# Refining a nanobody against a Martelella DUF3572 family protein

Target, a DUF3572 family protein from Martelella: MQHFQKETEKTAPDEDLAIAILVWLSNEPDMLNRFCALSGVEAGQLRALTEDPGFERAMIGFIAGHEPTLMAFCNDNGIAPETISRAWQKLEYGEGSGR

Starting nanobody and first template, numbered sequentially: QVQLVESGGGLVQAGGSLRLSCTASGYTSALFIMAWYRQAPGKERELVAAINIFGRTDYADSVKGRFTISRDNTKNTVSLQMDSLKPEDTAVYYCNAKRNSGWSDDFADFWGQGTQVTVSS

Predicted starting complex, target first:
């Protein structure tokens, strides 16, 4: 699987997905407000979140944990909801661990 | 669904230390905020400390500088290190976790059963 091997370079697909979610949030005021209310993060702090150790988990978990948000993001970005589910399960289990 | 299991409570002399621990299981989405609350007899439950998924913390004024909340994202464990304990810290301490709630516009809240902390003078 050539695609599989090329995409196994670290966590690049999950990081790219998390960044896509952040960009989407920055252009979706209602979803951004919901994220800020849930996380306690202020809108002016969004860009700095990419440097936080919980960034991927927060972005992917926010989308995965709320069906209307999941469908809106996936619809706007042409992504299958199963891609989000797999990314979240990977973060829960950790690589090489059966949590 | 979400189950919170607390440990580490007990009896301690004033000036002593305790470490509370809480582990979350049975969740299907991220736990965005984990927190410790406490309730002393005859009082309302109050926030002691909270930590969000990014590791940013908030503390009640009465515990700042004495208590430290921390979080292990790989185990979804939240801990409360309680130093320089005072009799006024005597309470039942409750673990709390908050997540997105499926189809609802509300957020889901989960609570542990509580662990007793007693500080004798």
């Amino acid at each position: 699987m050539q695609h599989f091997q090329k995409e196994t370079e670290k966590t690049a697909p999950d990081e790219d997905l998390a960044i896509a979610i952040l960009v989407w949030l920055s252009n979706e005021p209602d979803m951004l407000n919901r994220f800020c209310a849930l996380s306690g993060v202020e809108a002016g702090q969004l860009r700095a979140l990419t440097e936080d150790p919980g960034f991927e988990r927060a972005m992917i978990g926010f989308i995965a944990g709320h069906e209307p948000t999941l469908m809106a993001f996936c619809n706007d970005n042409g992504i299958a909801p199963e891609t989000i589910s797999r990314a979240w399960q990977k973060l829960e289990y950790g690589e090489g661990s059966g949590r | 669904q979400v189950q919170l299991v607390e440990s580490g409570g007990g009896l301690v002399q004033a000036g002593g230390s305790l470490r509370l621990s809480c582990t979350a299981s049975g969740y299907t989405s991220a736990l965005f905020i984990m927190a410790w609350y406490r309730q002393a007899p005859g009082k309302e439950r109050e926030l002691v400390a909270a930590i969000n998924i990014f590791g940013r913390t908030d503390y009640a004024d009465s515990v700042k500088g004495r208590f430290t909340i921390s979080r292990d994202n790989t185990k979804n464990t939240v801990s409360l290190q309680m130093d320089s304990l005072k009799p006024e810290d005597t309470a039942v301490y409750y673990c709390n976790a908050k997540r997105n709630s499926g189809w609802s516009d509300d957020f889901a809240d989960f609570w542990g059963q509580g662990t007793q902390v007693t500080v004798s003078s």

Every structure and change in binding below is predicted, not measured.

## 1. Phe32Leu and Asp106Glu

Here the binder swaps Phe32Leu and Asp106Glu are examined. Predicted binding is greatly diminished. In the template, Phe32 of CDR1 rests against target Phe35, Leu38, Ser39, Ala58, Gly61 and Phe62, while Asp106 only grazes target Arg34. The mutant cannot be placed reliably, perhaps because leucine underfills this broad, mostly nonpolar patch.

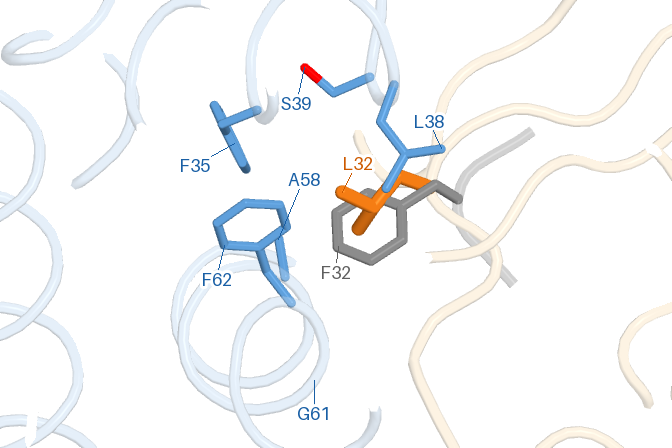
Phe32Leu, old side chain gray and new orange, with target residues including Phe35, Leu38 and Phe62 in blue. The close-ups each come from a single predicted structure, whose polar contacts are dashed; the text goes by what most predictions agree on, which may be fewer bonds.

## 2. Phe32Met and Asn100Leu

The binder bearing Phe32Met and Asn100Leu is predicted to engage the target far less tightly than the template does. Asn100 of CDR3 hydrogen-bonds to target Arg34 and the backbone of target Phe62, which a leucine side chain cannot do. The Phe32 ring is also gone, and no convincing complex emerges.

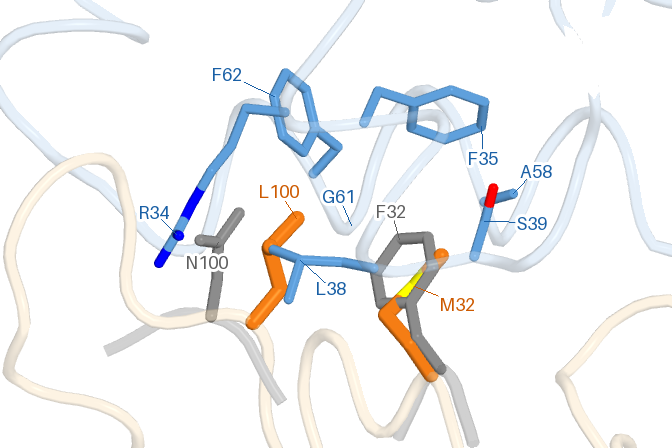
Asn100Leu and Phe32Met with target Arg34, Phe35, Leu38 and Phe62.

## 3. Ala30Ser and Asn100Asp

Under Ala30Ser and Asn100Asp, the modelled interface becomes weaker. The mutant's placement is uncertain. Serine adds polarity where Ala30 of CDR1 meets target Gly61 and Trp88, and aspartate cannot donate asparagine's hydrogen bond to the target backbone, so either could contribute.

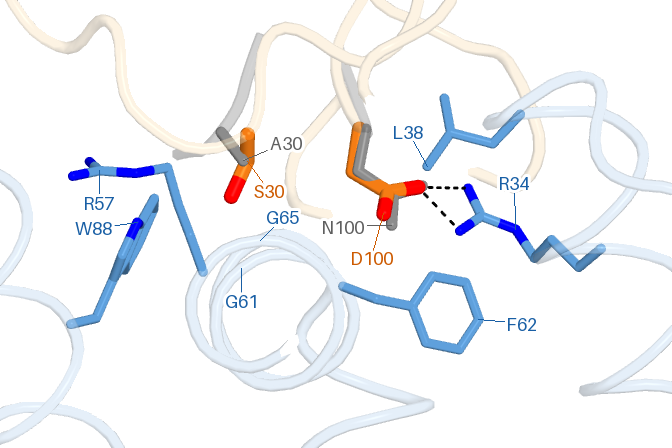
Asn100Asp and Ala30Ser with target Arg34, Gly61, Phe62 and Trp88.

## 4. Asn52Leu and Asp105Arg

Should the binder carry Asn52Leu and Asp105Arg, its affinity is expected to fall steeply. Asn52 of CDR2 hydrogen-bonds to the backbone of target Ser39, and the backbone of CDR3's Asp105 bonds to target Arg34. No dependable arrangement is found; leucine presumably forfeits the first bond, and arginine may repel Arg34.

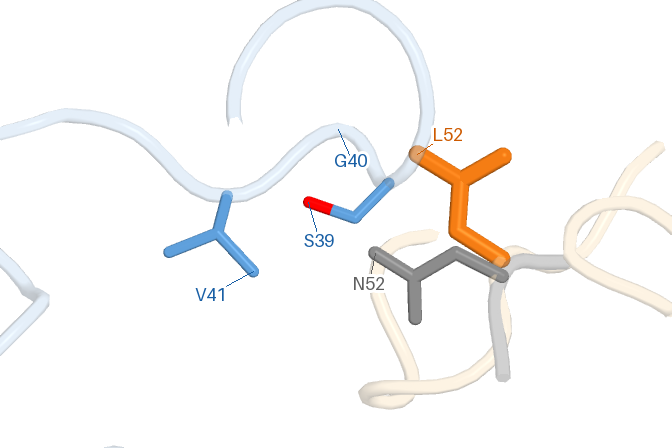
Asn52Leu with target Ser39, Gly40 and Val41.

## 5. Ile33Leu and Phe54Tyr

Introducing Ile33Leu and Phe54Tyr sharply lowers predicted binding. Ile33 of CDR1 merely brushes target Leu38, whereas Phe54 of CDR2 nestles among target Phe35, Val41, Leu49, Asp52, Gly54 and Ala58. This largely hydrophobic pocket may resist tyrosine's hydroxyl, though the mutant's structure is too uncertain to tell.

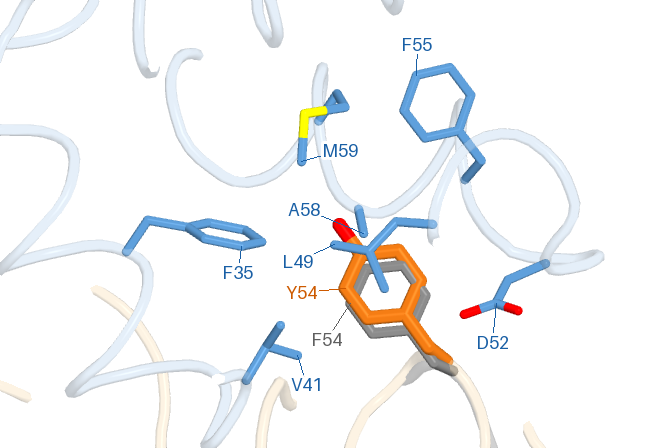
Phe54Tyr with target Phe35, Val41, Leu49 and Phe55.

## 6. Asn100Gln and Gly102Arg

Asn100Gln and Gly102Arg are predicted to improve binding greatly. Gln100 keeps an amide, preserving the hydrogen bonds to target Arg34 and Phe62. Arg102 retains a backbone bond with target Glu67 and adds a salt bridge to it, though the bond to target Gly65 disappears. Elsewhere, framework Asn73 now meets target Arg57, and binder Asp105 bonds to target His66. This mutant becomes the template.

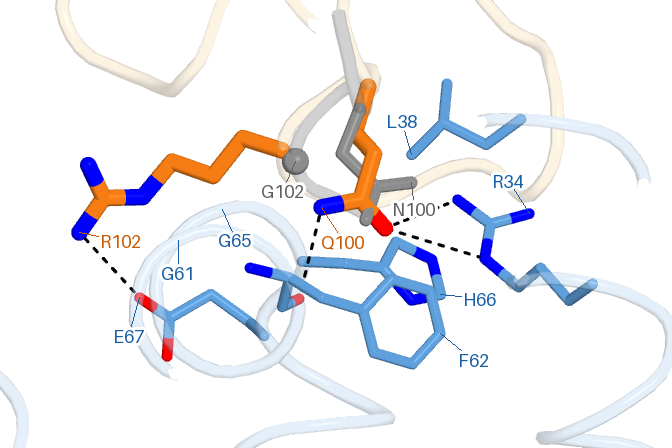
Asn100Gln and Gly102Arg with target Arg34, Phe62, His66 and Glu67.

## 7. Ile53Thr and Phe107Leu

Here Ile53Thr and Phe107Leu are examined. Computed binding is much diminished. In CDR2, position 53 trades packing against target Arg57 and Ala58 for a backbone bond with target Ser39. In CDR3, Phe107 covers target Arg34, Ala37 and Leu38, but leucine reaches only Leu38. Binder Phe32 also loses much of its packing, suggesting that reduced nonpolar contact outweighs the new bond.

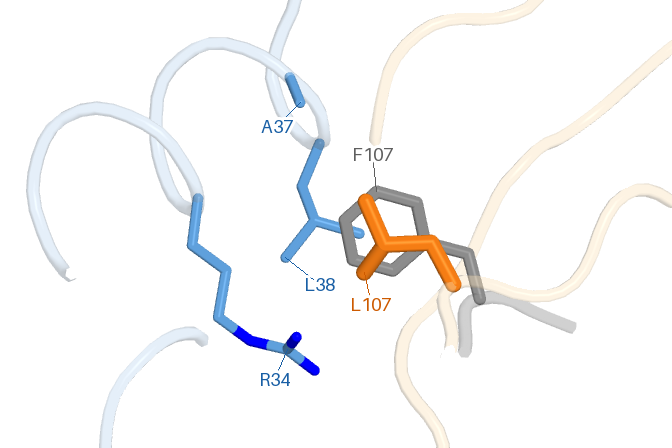
Phe107Leu with target Arg34, Ala37 and Leu38.

## 8. Phe32Leu and Ser104Pro

The binder bearing Phe32Leu and Ser104Pro is expected to hold the target far less tightly than the template does. Removing the Phe32 ring again coincides with an unresolved binding mode. Proline could also distort CDR3 where the Ser104 backbone bonds to target His66.

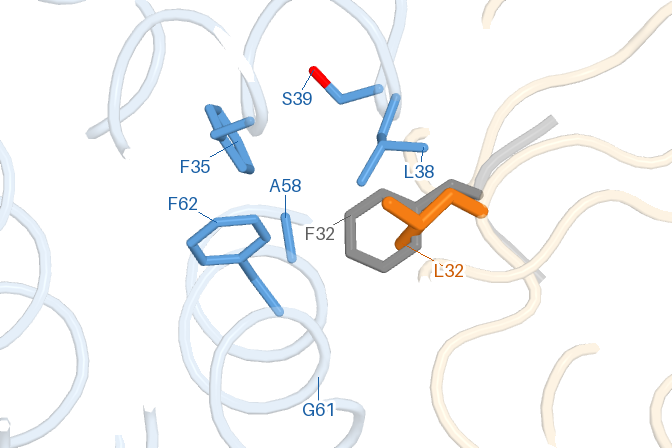
Phe32Leu with target Leu38, Ser39, Ala58 and Phe62.

## 9. Ser29Lys and Arg99Lys

Under Ser29Lys and Arg99Lys, the predicted interface becomes much weaker. Ser29 of CDR1 skims target Gly65 and Trp88, while its replacement lies against target Trp88 and Glu92. Position 99 of CDR3 hardly reaches target Leu38 either way, and binder Gln100 gains contact with target His66. These contacts do not explain the loss.

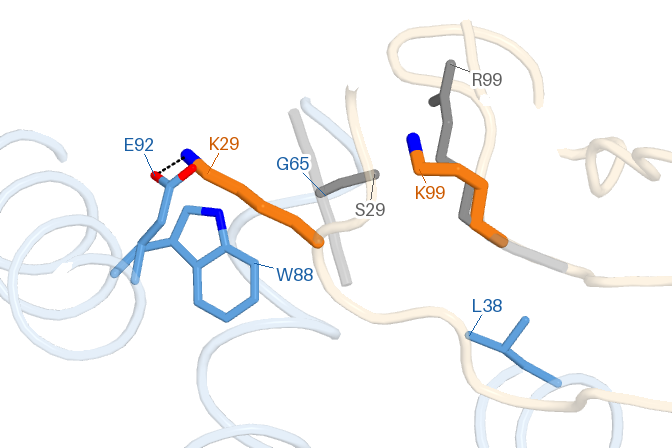
Ser29Lys and Arg99Lys with target Leu38, Gly65, Trp88 and Glu92.

## 10. Ala30Ile and Ile33Phe

Should the binder carry Ala30Ile and Ile33Phe, its computed affinity will drop sharply. Ile30 adds contact with target Arg57, and Phe33 stays peripheral. However, binder Ile53 loses target Arg57 and Ala58, and binder Phe54 loses target Phe55. Extra bulk in CDR1 may push CDR2 out of place.

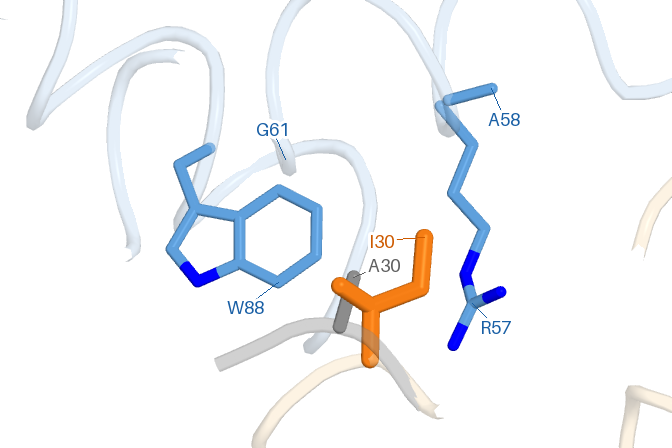
Ala30Ile with target Arg57, Ala58, Gly61 and Trp88.

## 11. Thr28Ile and Gln100Leu

Introducing Thr28Ile and Gln100Leu greatly lowers modelled binding. Thr28 of CDR1 scarcely meets target Trp88, while Gln100 hydrogen-bonds to target Arg34 and Phe62. As before, a mutant with Leu100 finds no reliable position, plausibly for want of the amide.

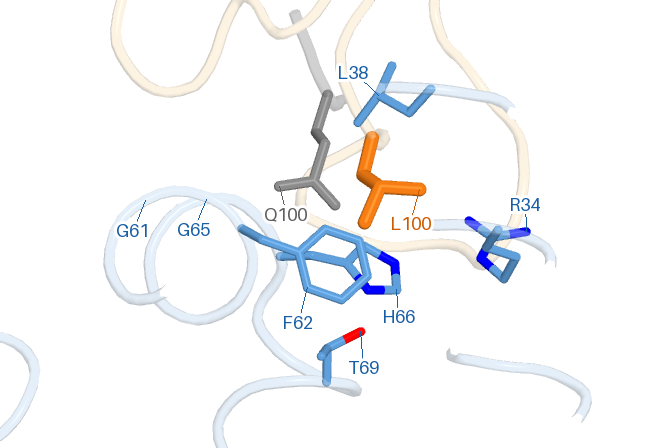
Gln100Leu with target Arg34, Leu38, Phe62 and Gly65.

## 12. Ala30Phe and Gln100Glu

Ala30Phe and Gln100Glu are predicted to impair binding severely. Phe30 extends to target Ala64 and Gly65, but binder Ile53 and Asn73 lose target Arg57. Glu100 forms a salt bridge with target Arg34 yet cannot donate a hydrogen bond to the backbone of target Phe62. The new contacts apparently fail to compensate.

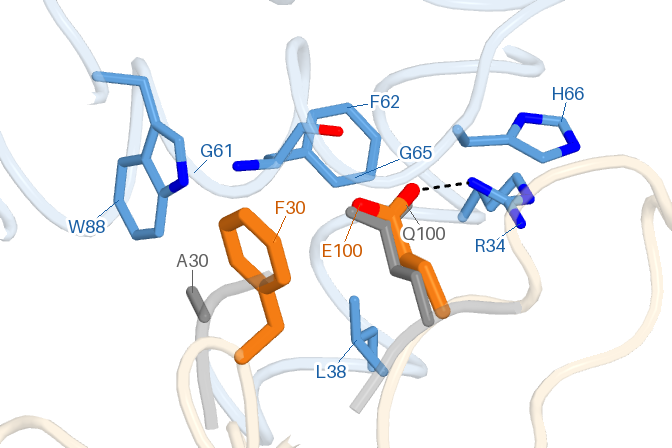
Gln100Glu and Ala30Phe with target Arg34, Phe62, Gly65 and Trp88.

## 13. Ser101Asn

Here Ser101Asn is examined. Predicted binding is enhanced. Either side chain at this CDR3 position only brushes target Gly65 and His66, and binder Ala30 loses contact with target Gly61, so the contacts leave the gain unexplained. Asn101 joins the template.

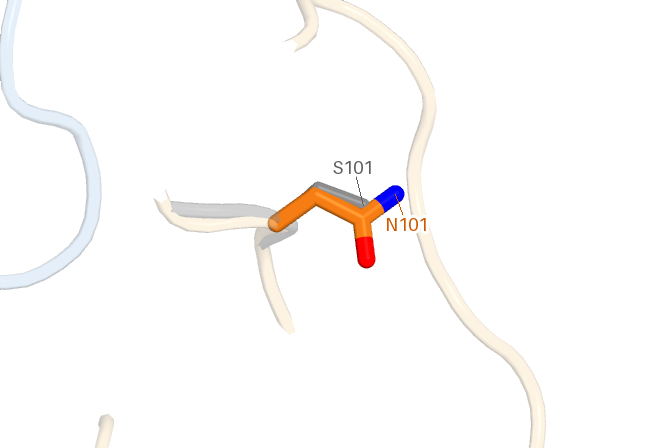
Ser101Asn, with no target residue near enough to be drawn.

## 14. Tyr27Phe and Asn101Leu

The binder bearing Tyr27Phe and Asn101Leu is predicted to engage far less tightly than the template does. Tyr27 of CDR1 lightly touches target Glu92 and Tyr93, and Asn101 is similarly peripheral. Both swaps remove polar groups, but without a trustworthy mutant structure the cause is unclear.

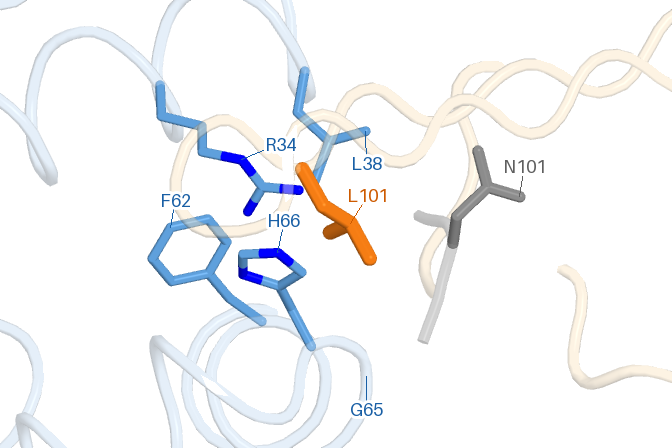
Asn101Leu laid onto the template's pose, with target Arg34, Gly65 and His66.

## 15. Arg102Ala

Under Arg102Ala, the modelled interface stays about as strong. Alanine loses the salt bridge to target Glu67 but keeps the backbone bond. The bridge therefore seems dispensable, and mutant 6 may owe more to Gln100 or to replacing a flexible glycine. The template keeps Arg102.

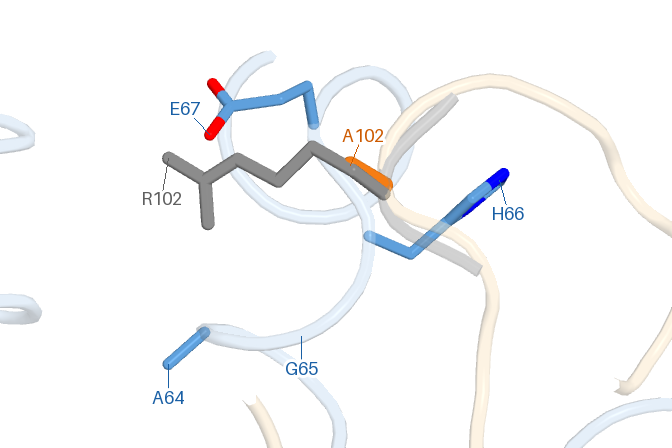
Arg102Ala with target Ala64, Gly65, His66 and Glu67.

## 16. Phe54Asp and Arg99Tyr

Should the binder carry Phe54Asp and Arg99Tyr, its affinity is expected to plunge. Arg99 makes little contact, but Phe54 fills the pocket lined by target Phe35, Val41, Leu49 and Phe55. No clear binding mode emerges; burying a negative charge there, beside target Asp52, is probably costly.

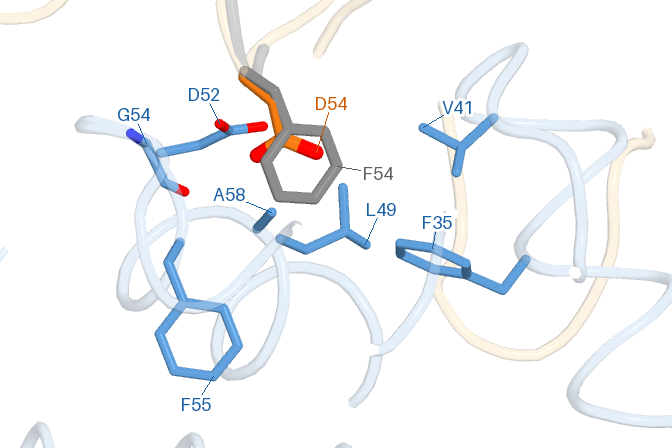
Phe54Asp laid onto the template's pose, with target Phe35, Val41, Leu49 and Asp52.

## 17. Thr28Ile and Arg99Gly

Introducing Thr28Ile and Arg99Gly raises predicted binding. Position 28 goes from grazing target Trp88 to having no consistent contact, and Gly99 still only skims target Leu38. The backbone of binder Asp105 regains its bond to target Arg34. Glycine may let CDR3 settle better, although neither swap is tested alone. Both enter the template.

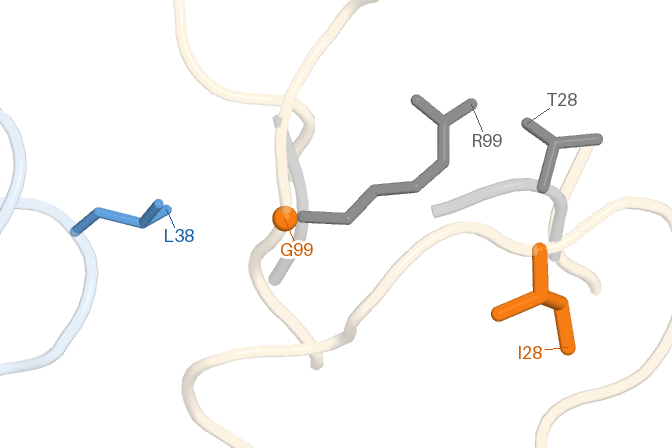
Thr28Ile and Arg99Gly with target Leu38.

## What the predictions favor

The best design, predicted to bind far better than the start, carries Thr28Ile, Arg99Gly, Asn100Gln, Ser101Asn and Gly102Arg.

Its sequence: QVQLVESGGGLVQAGGSLRLSCTASGYISALFIMAWYRQAPGKERELVAAINIFGRTDYADSVKGRFTISRDNTKNTVSLQMDSLKPEDTAVYYCNAKGQNRWSDDFADFWGQGTQVTVSS

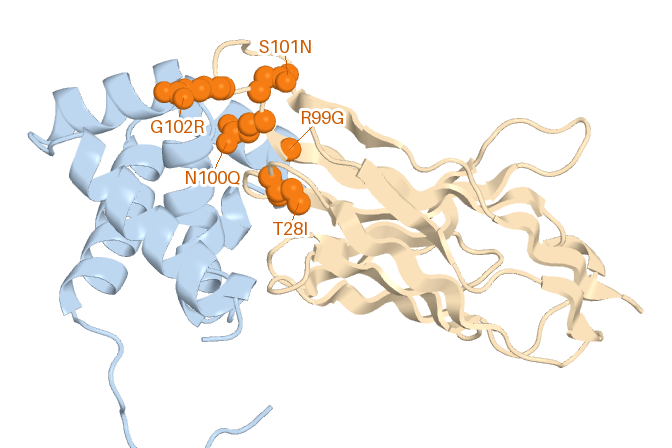
The final complex, target pale blue and binder pale orange, with side chains that differ from the start as orange spheres.

The predictions favor a hydrophobic core, with binder Phe32, Ile53, Phe54 and Phe107 covering the surface around target Phe35, Leu38, Ala58 and Phe62. They also favor an amide at binder position 100, able to bond with both target Arg34 and the target backbone. Around these, binder Asn52 and Arg56 pair with target Ser39 and Asp52, and the CDR3 backbone bonds to target Arg34, His66 and Glu67. At the binder's edge, asparagine is preferred to serine at 101, position 102 accepts arginine or alanine, and Ile28 with Gly99 helps as a pair.

The cautions are less certain, because they come from paired swaps. The predictions argue against replacing the core phenylalanines, enlarging Ala30, or putting leucine or an acid at position 100, even when a swap brings new contacts.